User: What are the target and the starting design, and how do they sit together?

Reply: The target is a RidA/YER057c/UK114 family protein from Pseudomonadota, and the binder is a 93-residue minibinder. All structures and outcomes here come from prediction, with no binding ever measured.

Target: MTGTLRKIGGSARFSAIAVHNGQVHLAGQVSQLKDGDIEAQSRDVFAKVDALLTEAGSSREDLISVQIWLADMADYAGMNAVWDEWVSGVTPPTRVCVEARMAQPHYRVEVLAIAAAR

Starting design: RTLDEVVYLAFDAILAGDAEAQLRLAREFVRAYAEAKRNGDLDPYNDDPDRGEPGRPNPSIVFRAVIAEFARTLPEKDPELGRAFAEIRAEFQ

The binder's first and fourth helices lie against the target helix that carries Ala47, Lys48, Asp50, Ala51, Thr54 and Glu55. A binder loop reaches toward target Gln32.

User: What about R56E, R64A and E69D in the binder? Arg56 grazes target Gln32, Arg64 forms a salt bridge with target Glu55, and Glu69 rests on target Thr54.

Reply: Predicted affinity falls sharply, and no reliable pose emerges. Losing the salt bridge may contribute, but the substitutions cannot be separated. The starting design remains the working design.

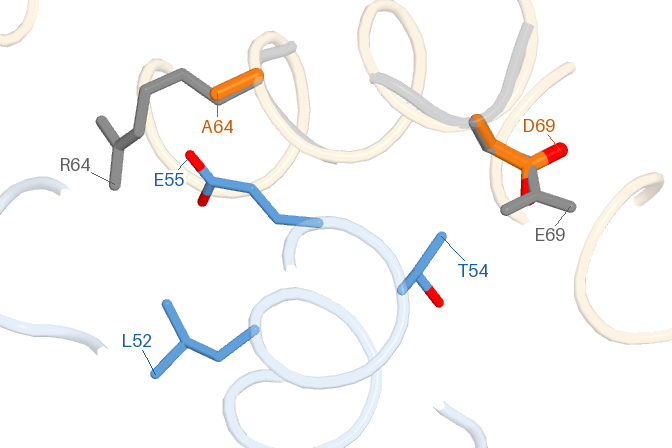
R64A and E69D near target Thr54 and Glu55, with old side chains gray, new ones orange and target residues blue. In every panel, a dashed line is a polar contact in that particular model; only those that persist from model to model count as bonds in the text.

User: And G52S? This loop glycine has no steady target contact.

Reply: It is predicted to improve binding and is carried forward. Ser52 hydrogen-bonds to target Asp44, Lys48 and the Gln32 backbone, and packs against Gln32 and Leu33. Binder Asp50 gains a backbone hydrogen bond with target Lys48, and binder Pro54 settles on target Leu33. A small side chain that both donates and accepts hydrogen bonds probably anchors the loop between these opposite charges.

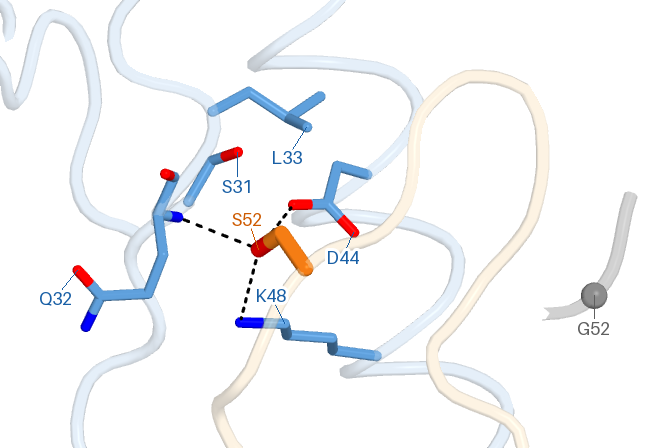
G52S with target Gln32, Leu33, Asp44 and Lys48.

User: What do L15Q and I61L do? Leu15 lies on target Asp50, and Ile61 on target Lys48, Ala51 and Leu52.

Reply: The calculation favors the pair, and both join the working design. Gln15 still touches target Asp50 and adds a hydrogen bond to target Thr54, plausibly suiting this polar patch better than leucine. Leu61 keeps the same partners, while binder Arg64 packs less against target Glu55. Either substitution could account for the gain.

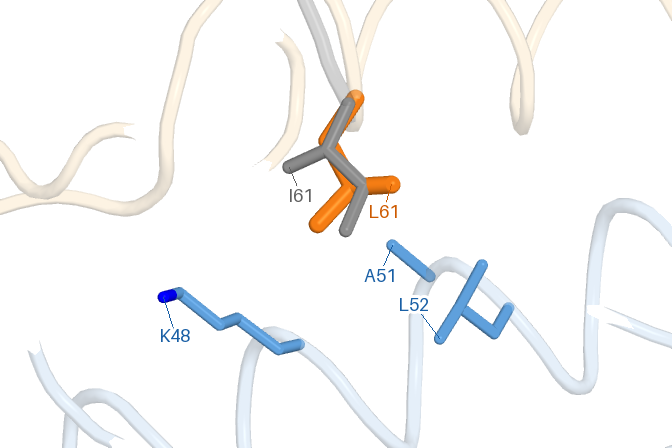
I61L with target Lys48, Ala51 and Leu52.

User: How about R31T, N46K and E53Y? Arg31 and Asn46 have no steady target contact, and Glu53 just brushes target Leu33.

Reply: This variant is expected to be a stronger binder and becomes the working design. Thr31 and Lys46 make no lasting contact, Tyr53 only brushes target Leu33, and binder Leu61 loses its packing on target Ala51. The contacts do not explain the gain.

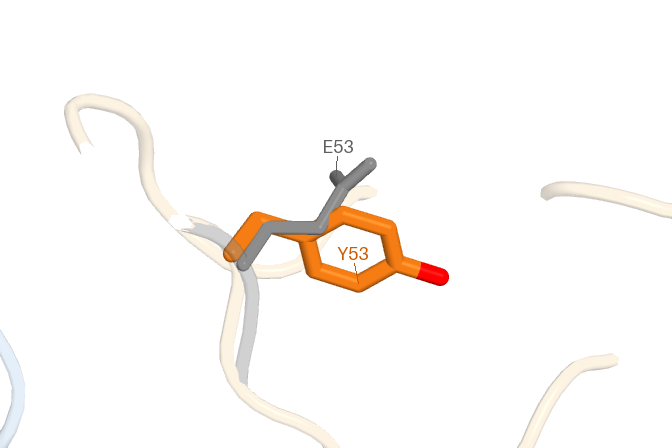
E53Y, with no target residue close enough to be drawn.

User: What happens with P54L, A65V and A68Y? Pro54 touches target Leu33, Ala65 target Ala51 and Thr54, and Ala68 target Glu55.

Reply: The calculation strongly disfavors them and finds no dependable pose. Larger side chains may push the fourth helix off the target, and removing proline may loosen the loop.

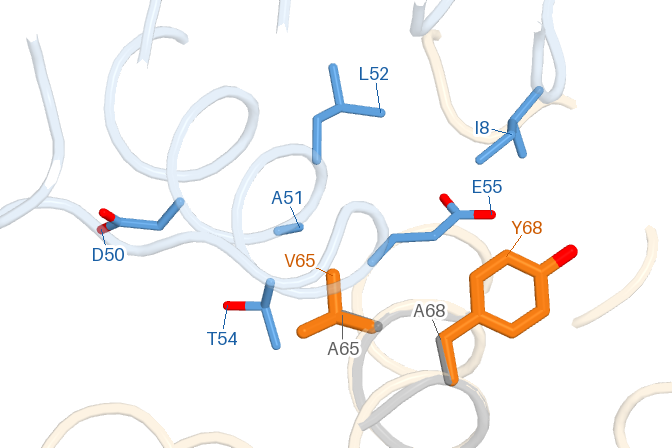
A65V and A68Y near target Ala51, Thr54 and Glu55.

User: And F11Y with Q15I? Phe11 covers target Asp50 and Ala51, and Gln15 hydrogen-bonds to target Thr54.

Reply: Predicted affinity drops steeply. Tyr11 packs on target Ala51 and hydrogen-bonds to its backbone but leaves Asp50, while Ile15 hardly reaches Thr54. The new hydrogen bond apparently cannot make up for what is lost.

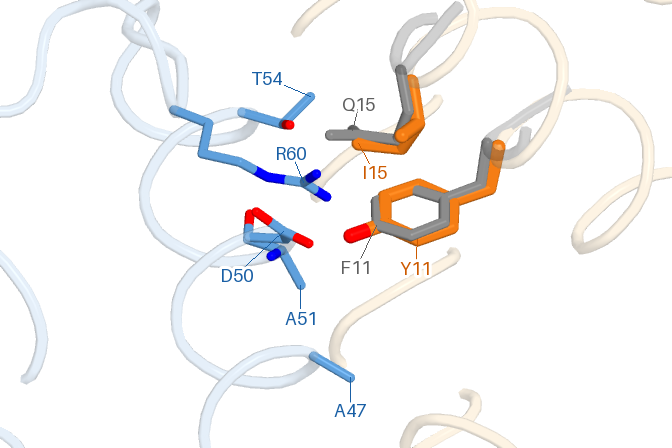
F11Y and Q15I near target Asp50, Ala51 and Thr54.

User: What about D50Y? Binder Asp50 makes a backbone hydrogen bond with target Lys48.

Reply: It is predicted to impair binding. Tyr50 keeps that bond, packs on target Gly10 and Ala16, and hydrogen-bonds to the Gly10 backbone. Binder Arg72 also gains a bond to the target Thr54 backbone. These added contacts do not explain the decline, though losing a negative charge near target Lys48 might.

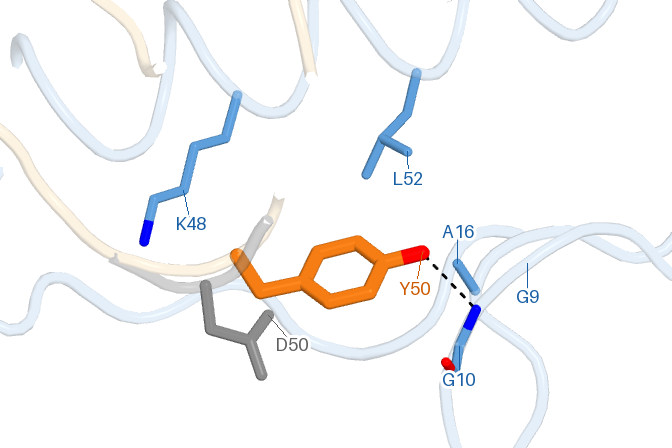
D50Y with target Gly10, Ala16 and Lys48.

User: How do F11M, D50I and V62L fare? Phe11 sits on target Asp50 and Ala51, binder Asp50 bonds to target Lys48, and Val62 skims target Ala51.

Reply: The variant is expected to be a much weaker binder. Met11 moves to target Thr54, Ile50 touches target Gln32 instead of Lys48, and Leu62 still skims Ala51. Binder Gln15 switches its hydrogen bond to target Asp50, and Ser52 stops packing on target Gln32 and Leu33. Despite small gains elsewhere, both the first helix and the loop seem disturbed.

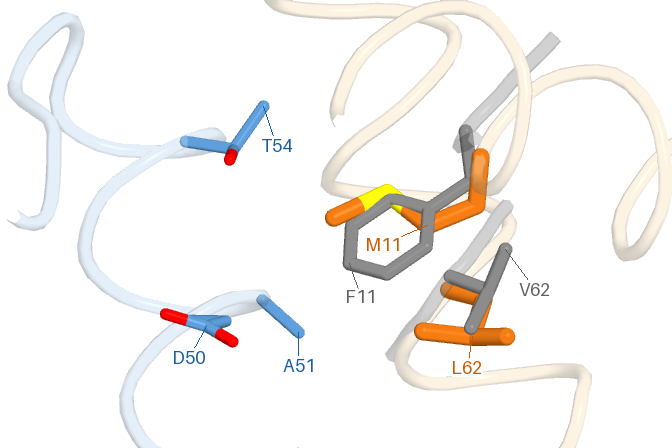
F11M and V62L near target Asp50, Ala51 and Thr54.

User: What does S52D do? Ser52 contacts target Gln32, Leu33, Asp44 and Lys48.

Reply: Predicted affinity falls a long way. Asp52 holds on to target Gln32 but loses the other contacts and brings negative charge close to target Asp44. Binder Asp50 and Pro54 lose their contacts too, suggesting that repulsion unseats the loop.

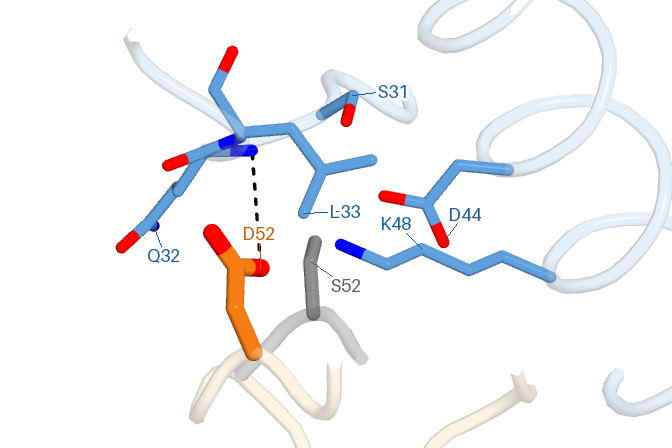
S52D with target Gln32, Asp44 and Lys48.

User: And P49K with A65Y? Pro49 lightly touches target Lys48, and Ala65 lies against target Ala51 and Thr54.

Reply: They are predicted to impair binding severely, with no trustworthy pose. Tyrosine may be too bulky between the helices, and the new lysine could repel target Lys48.

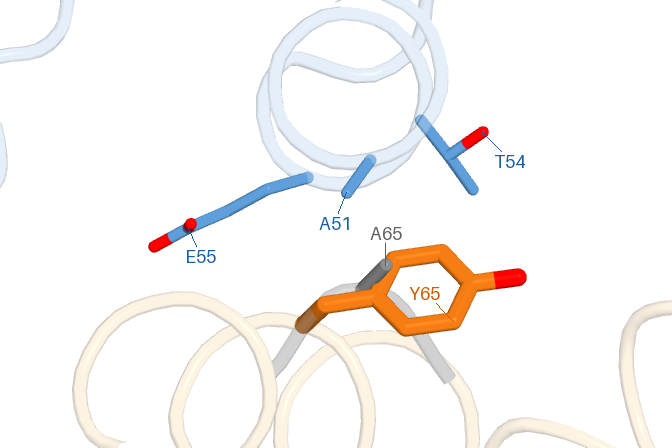
A65Y near target Ala51, Thr54 and Glu55.

User: What about D50Q, P54L and L61W? Binder Asp50 bonds to target Lys48, Pro54 rests on target Leu33, and Leu61 on target Lys48 and Leu52.

Reply: This set is heavily disfavored by the calculation, and its placement is uncertain. Tryptophan might overfill the leucine's space, but either loop substitution could also be responsible.

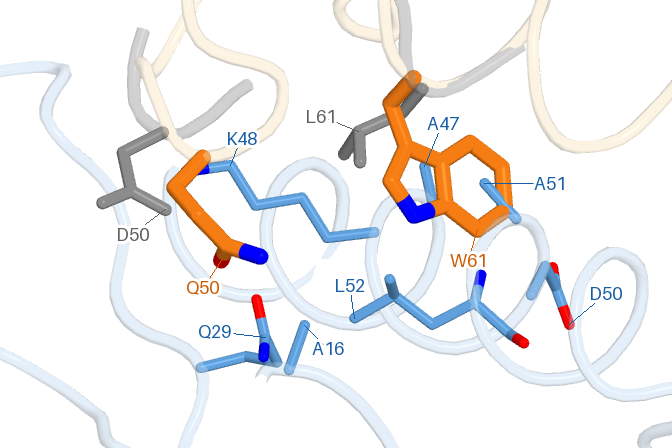
L61W and D50Q near target Lys48, Ala51 and Leu52.

User: How about Q15D, R64Y and A65V? Gln15 bonds to target Thr54, Arg64 pairs with target Glu55, and Ala65 touches target Ala51 and Thr54.

Reply: Far weaker binding is expected, and the model cannot settle on a pose. Tyrosine cannot form the salt bridge, valine may crowd the helix, and Asp15 could repel target Asp50.

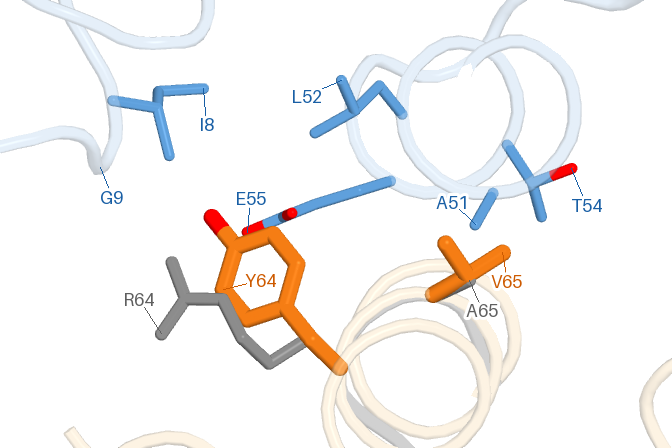
R64Y and A65V near target Ala51, Thr54 and Glu55.

User: And F11Y with R64K? Phe11 packs against target Asp50 and Ala51, and Arg64 against target Glu55, its salt-bridge partner.

Reply: Predicted affinity plunges, leaving no reliable pose. Lysine keeps the charge but lacks arginine's reach and broad hydrogen-bonding group, while tyrosine adds a hydroxyl that may fit poorly. Either could be the cause.

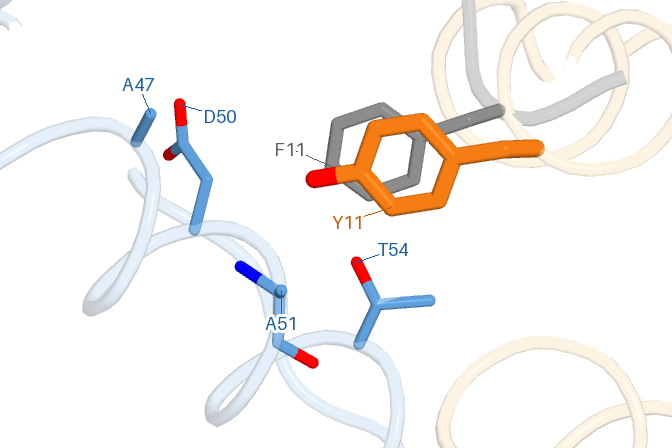
F11Y near target Asp50 and Ala51.

User: What does L61I do alone? Leu61 contacts target Lys48 and Leu52.

Reply: The calculation disfavors it. Ile61 keeps target Lys48 but trades Leu52 for Ala51. Leucine branches farther from the backbone, which probably helps it reach Leu52, and it may have contributed to the earlier gain alongside L15Q.

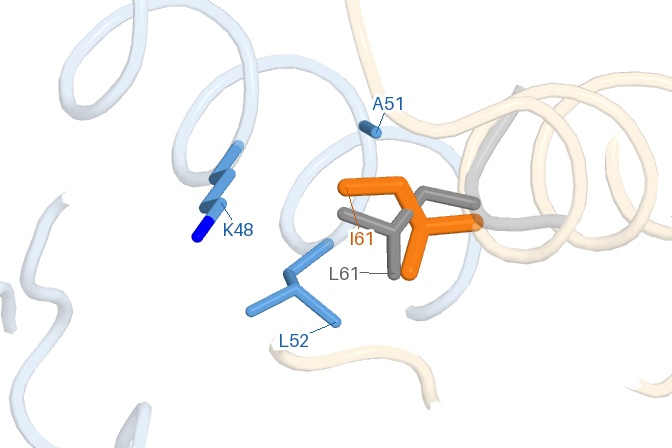
L61I with target Lys48, Ala51 and Leu52.

User: What about Y53H and A65G? Tyr53 grazes target Leu33, and Ala65 sits on target Ala51 and Thr54.

Reply: This is expected to be a far weaker binder. His53 has no steady contact, and Gly65 only skims target Ala51, Thr54 and Glu55. Removing the methyl group may leave a gap and destabilize the helix, though the histidine could matter too.

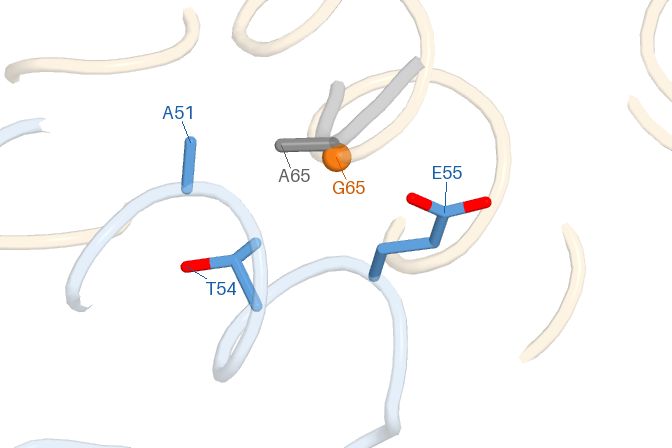
A65G with target Ala51, Thr54 and Glu55.

User: And I14E with P57L? Ile14 just reaches target Thr54, and Pro57 rests on target Ala47.

Reply: A large loss of affinity is predicted, and the binder shifts. Glu14 remains marginal, while Leu57 touches target Ala47 and Lys48. Binder Ser52 loses target Gln32, and binder Asp50 loses its bond to Lys48. Proline may have held the loop in shape.

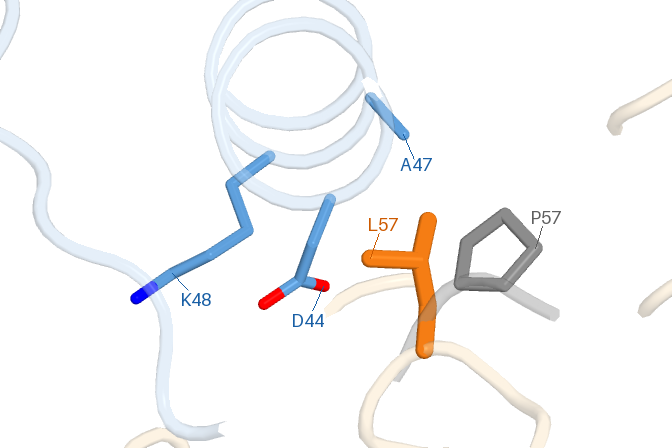
P57L with target Asp44, Ala47 and Lys48.

User: What happens with R64E? Arg64 packs against target Glu55 and forms a salt bridge with it.

Reply: It is predicted to impair binding greatly, and no convincing pose remains. Reversing the charge likely turns attraction to target Glu55 into repulsion.

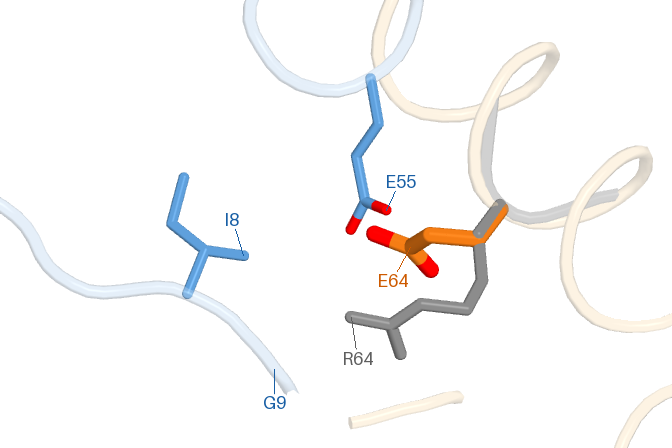
R64E near target Ile8 and Glu55.

User: How about S52V, A68G and E69R? Ser52 bonds to target Gln32, Asp44 and Lys48, Ala68 touches target Glu55, and Glu69 now forms a salt bridge with target Arg118.

Reply: The calculation strongly disfavors the variant and cannot place it reliably. Valine lacks serine's hydroxyl, glycine removes packing, and Arg69 could repel target Arg118. Their separate effects are unknown.

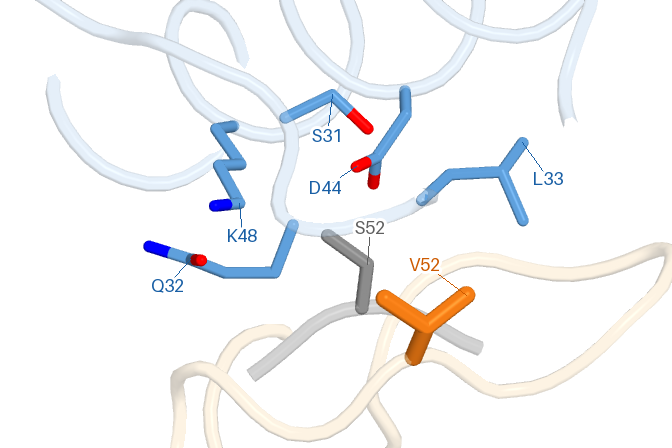
S52V with target Gln32, Asp44 and Lys48.

User: Which design comes out best, and what does this target want?

Reply: The best carries L15Q, R31T, N46K, G52S, E53Y and I61L. It is predicted to bind far better than the start, with a confidently modelled interface.

Final design: RTLDEVVYLAFDAIQAGDAEAQLRLAREFVTAYAEAKRNGDLDPYKDDPDRSYPGRPNPSLVFRAVIAEFARTLPEKDPELGRAFAEIRAEFQ

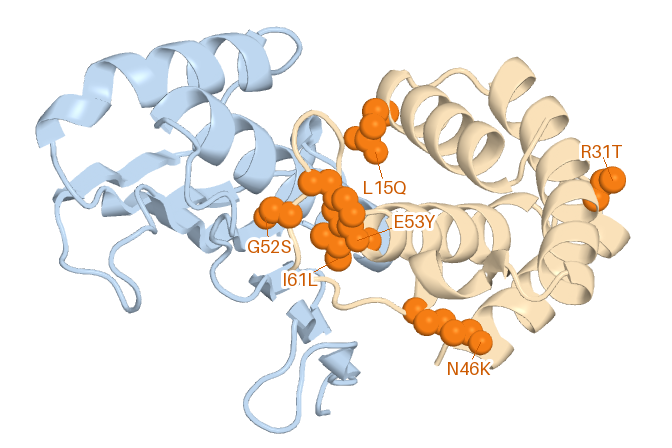
The final complex, with the target pale blue, the binder pale orange and side chains that differ from the start as orange spheres.

The predictions favor a small hydroxyl at binder position 52, between target Asp44 and Lys48, and leucine at 61 against target Lys48 and Leu52. They favor arginine at 64 opposite target Glu55, and aspartate over tyrosine at 50. Single substitutions support each of these preferences.

Evidence for the rest comes from combined substitutions. It points to keeping binder Phe11 on target Asp50 and Ala51, polar Gln15 at target Thr54, Glu69 opposite target Arg118, prolines at 54 and 57, and alanines at 65 and 68 where the helices meet. Binder Arg72, never varied, bonds to the target Glu55 backbone. The predictions argue against negative charge facing target Asp44 or Glu55, bulk or glycine at those alanines, and adding contacts at the expense of the loop's hydrogen bonds.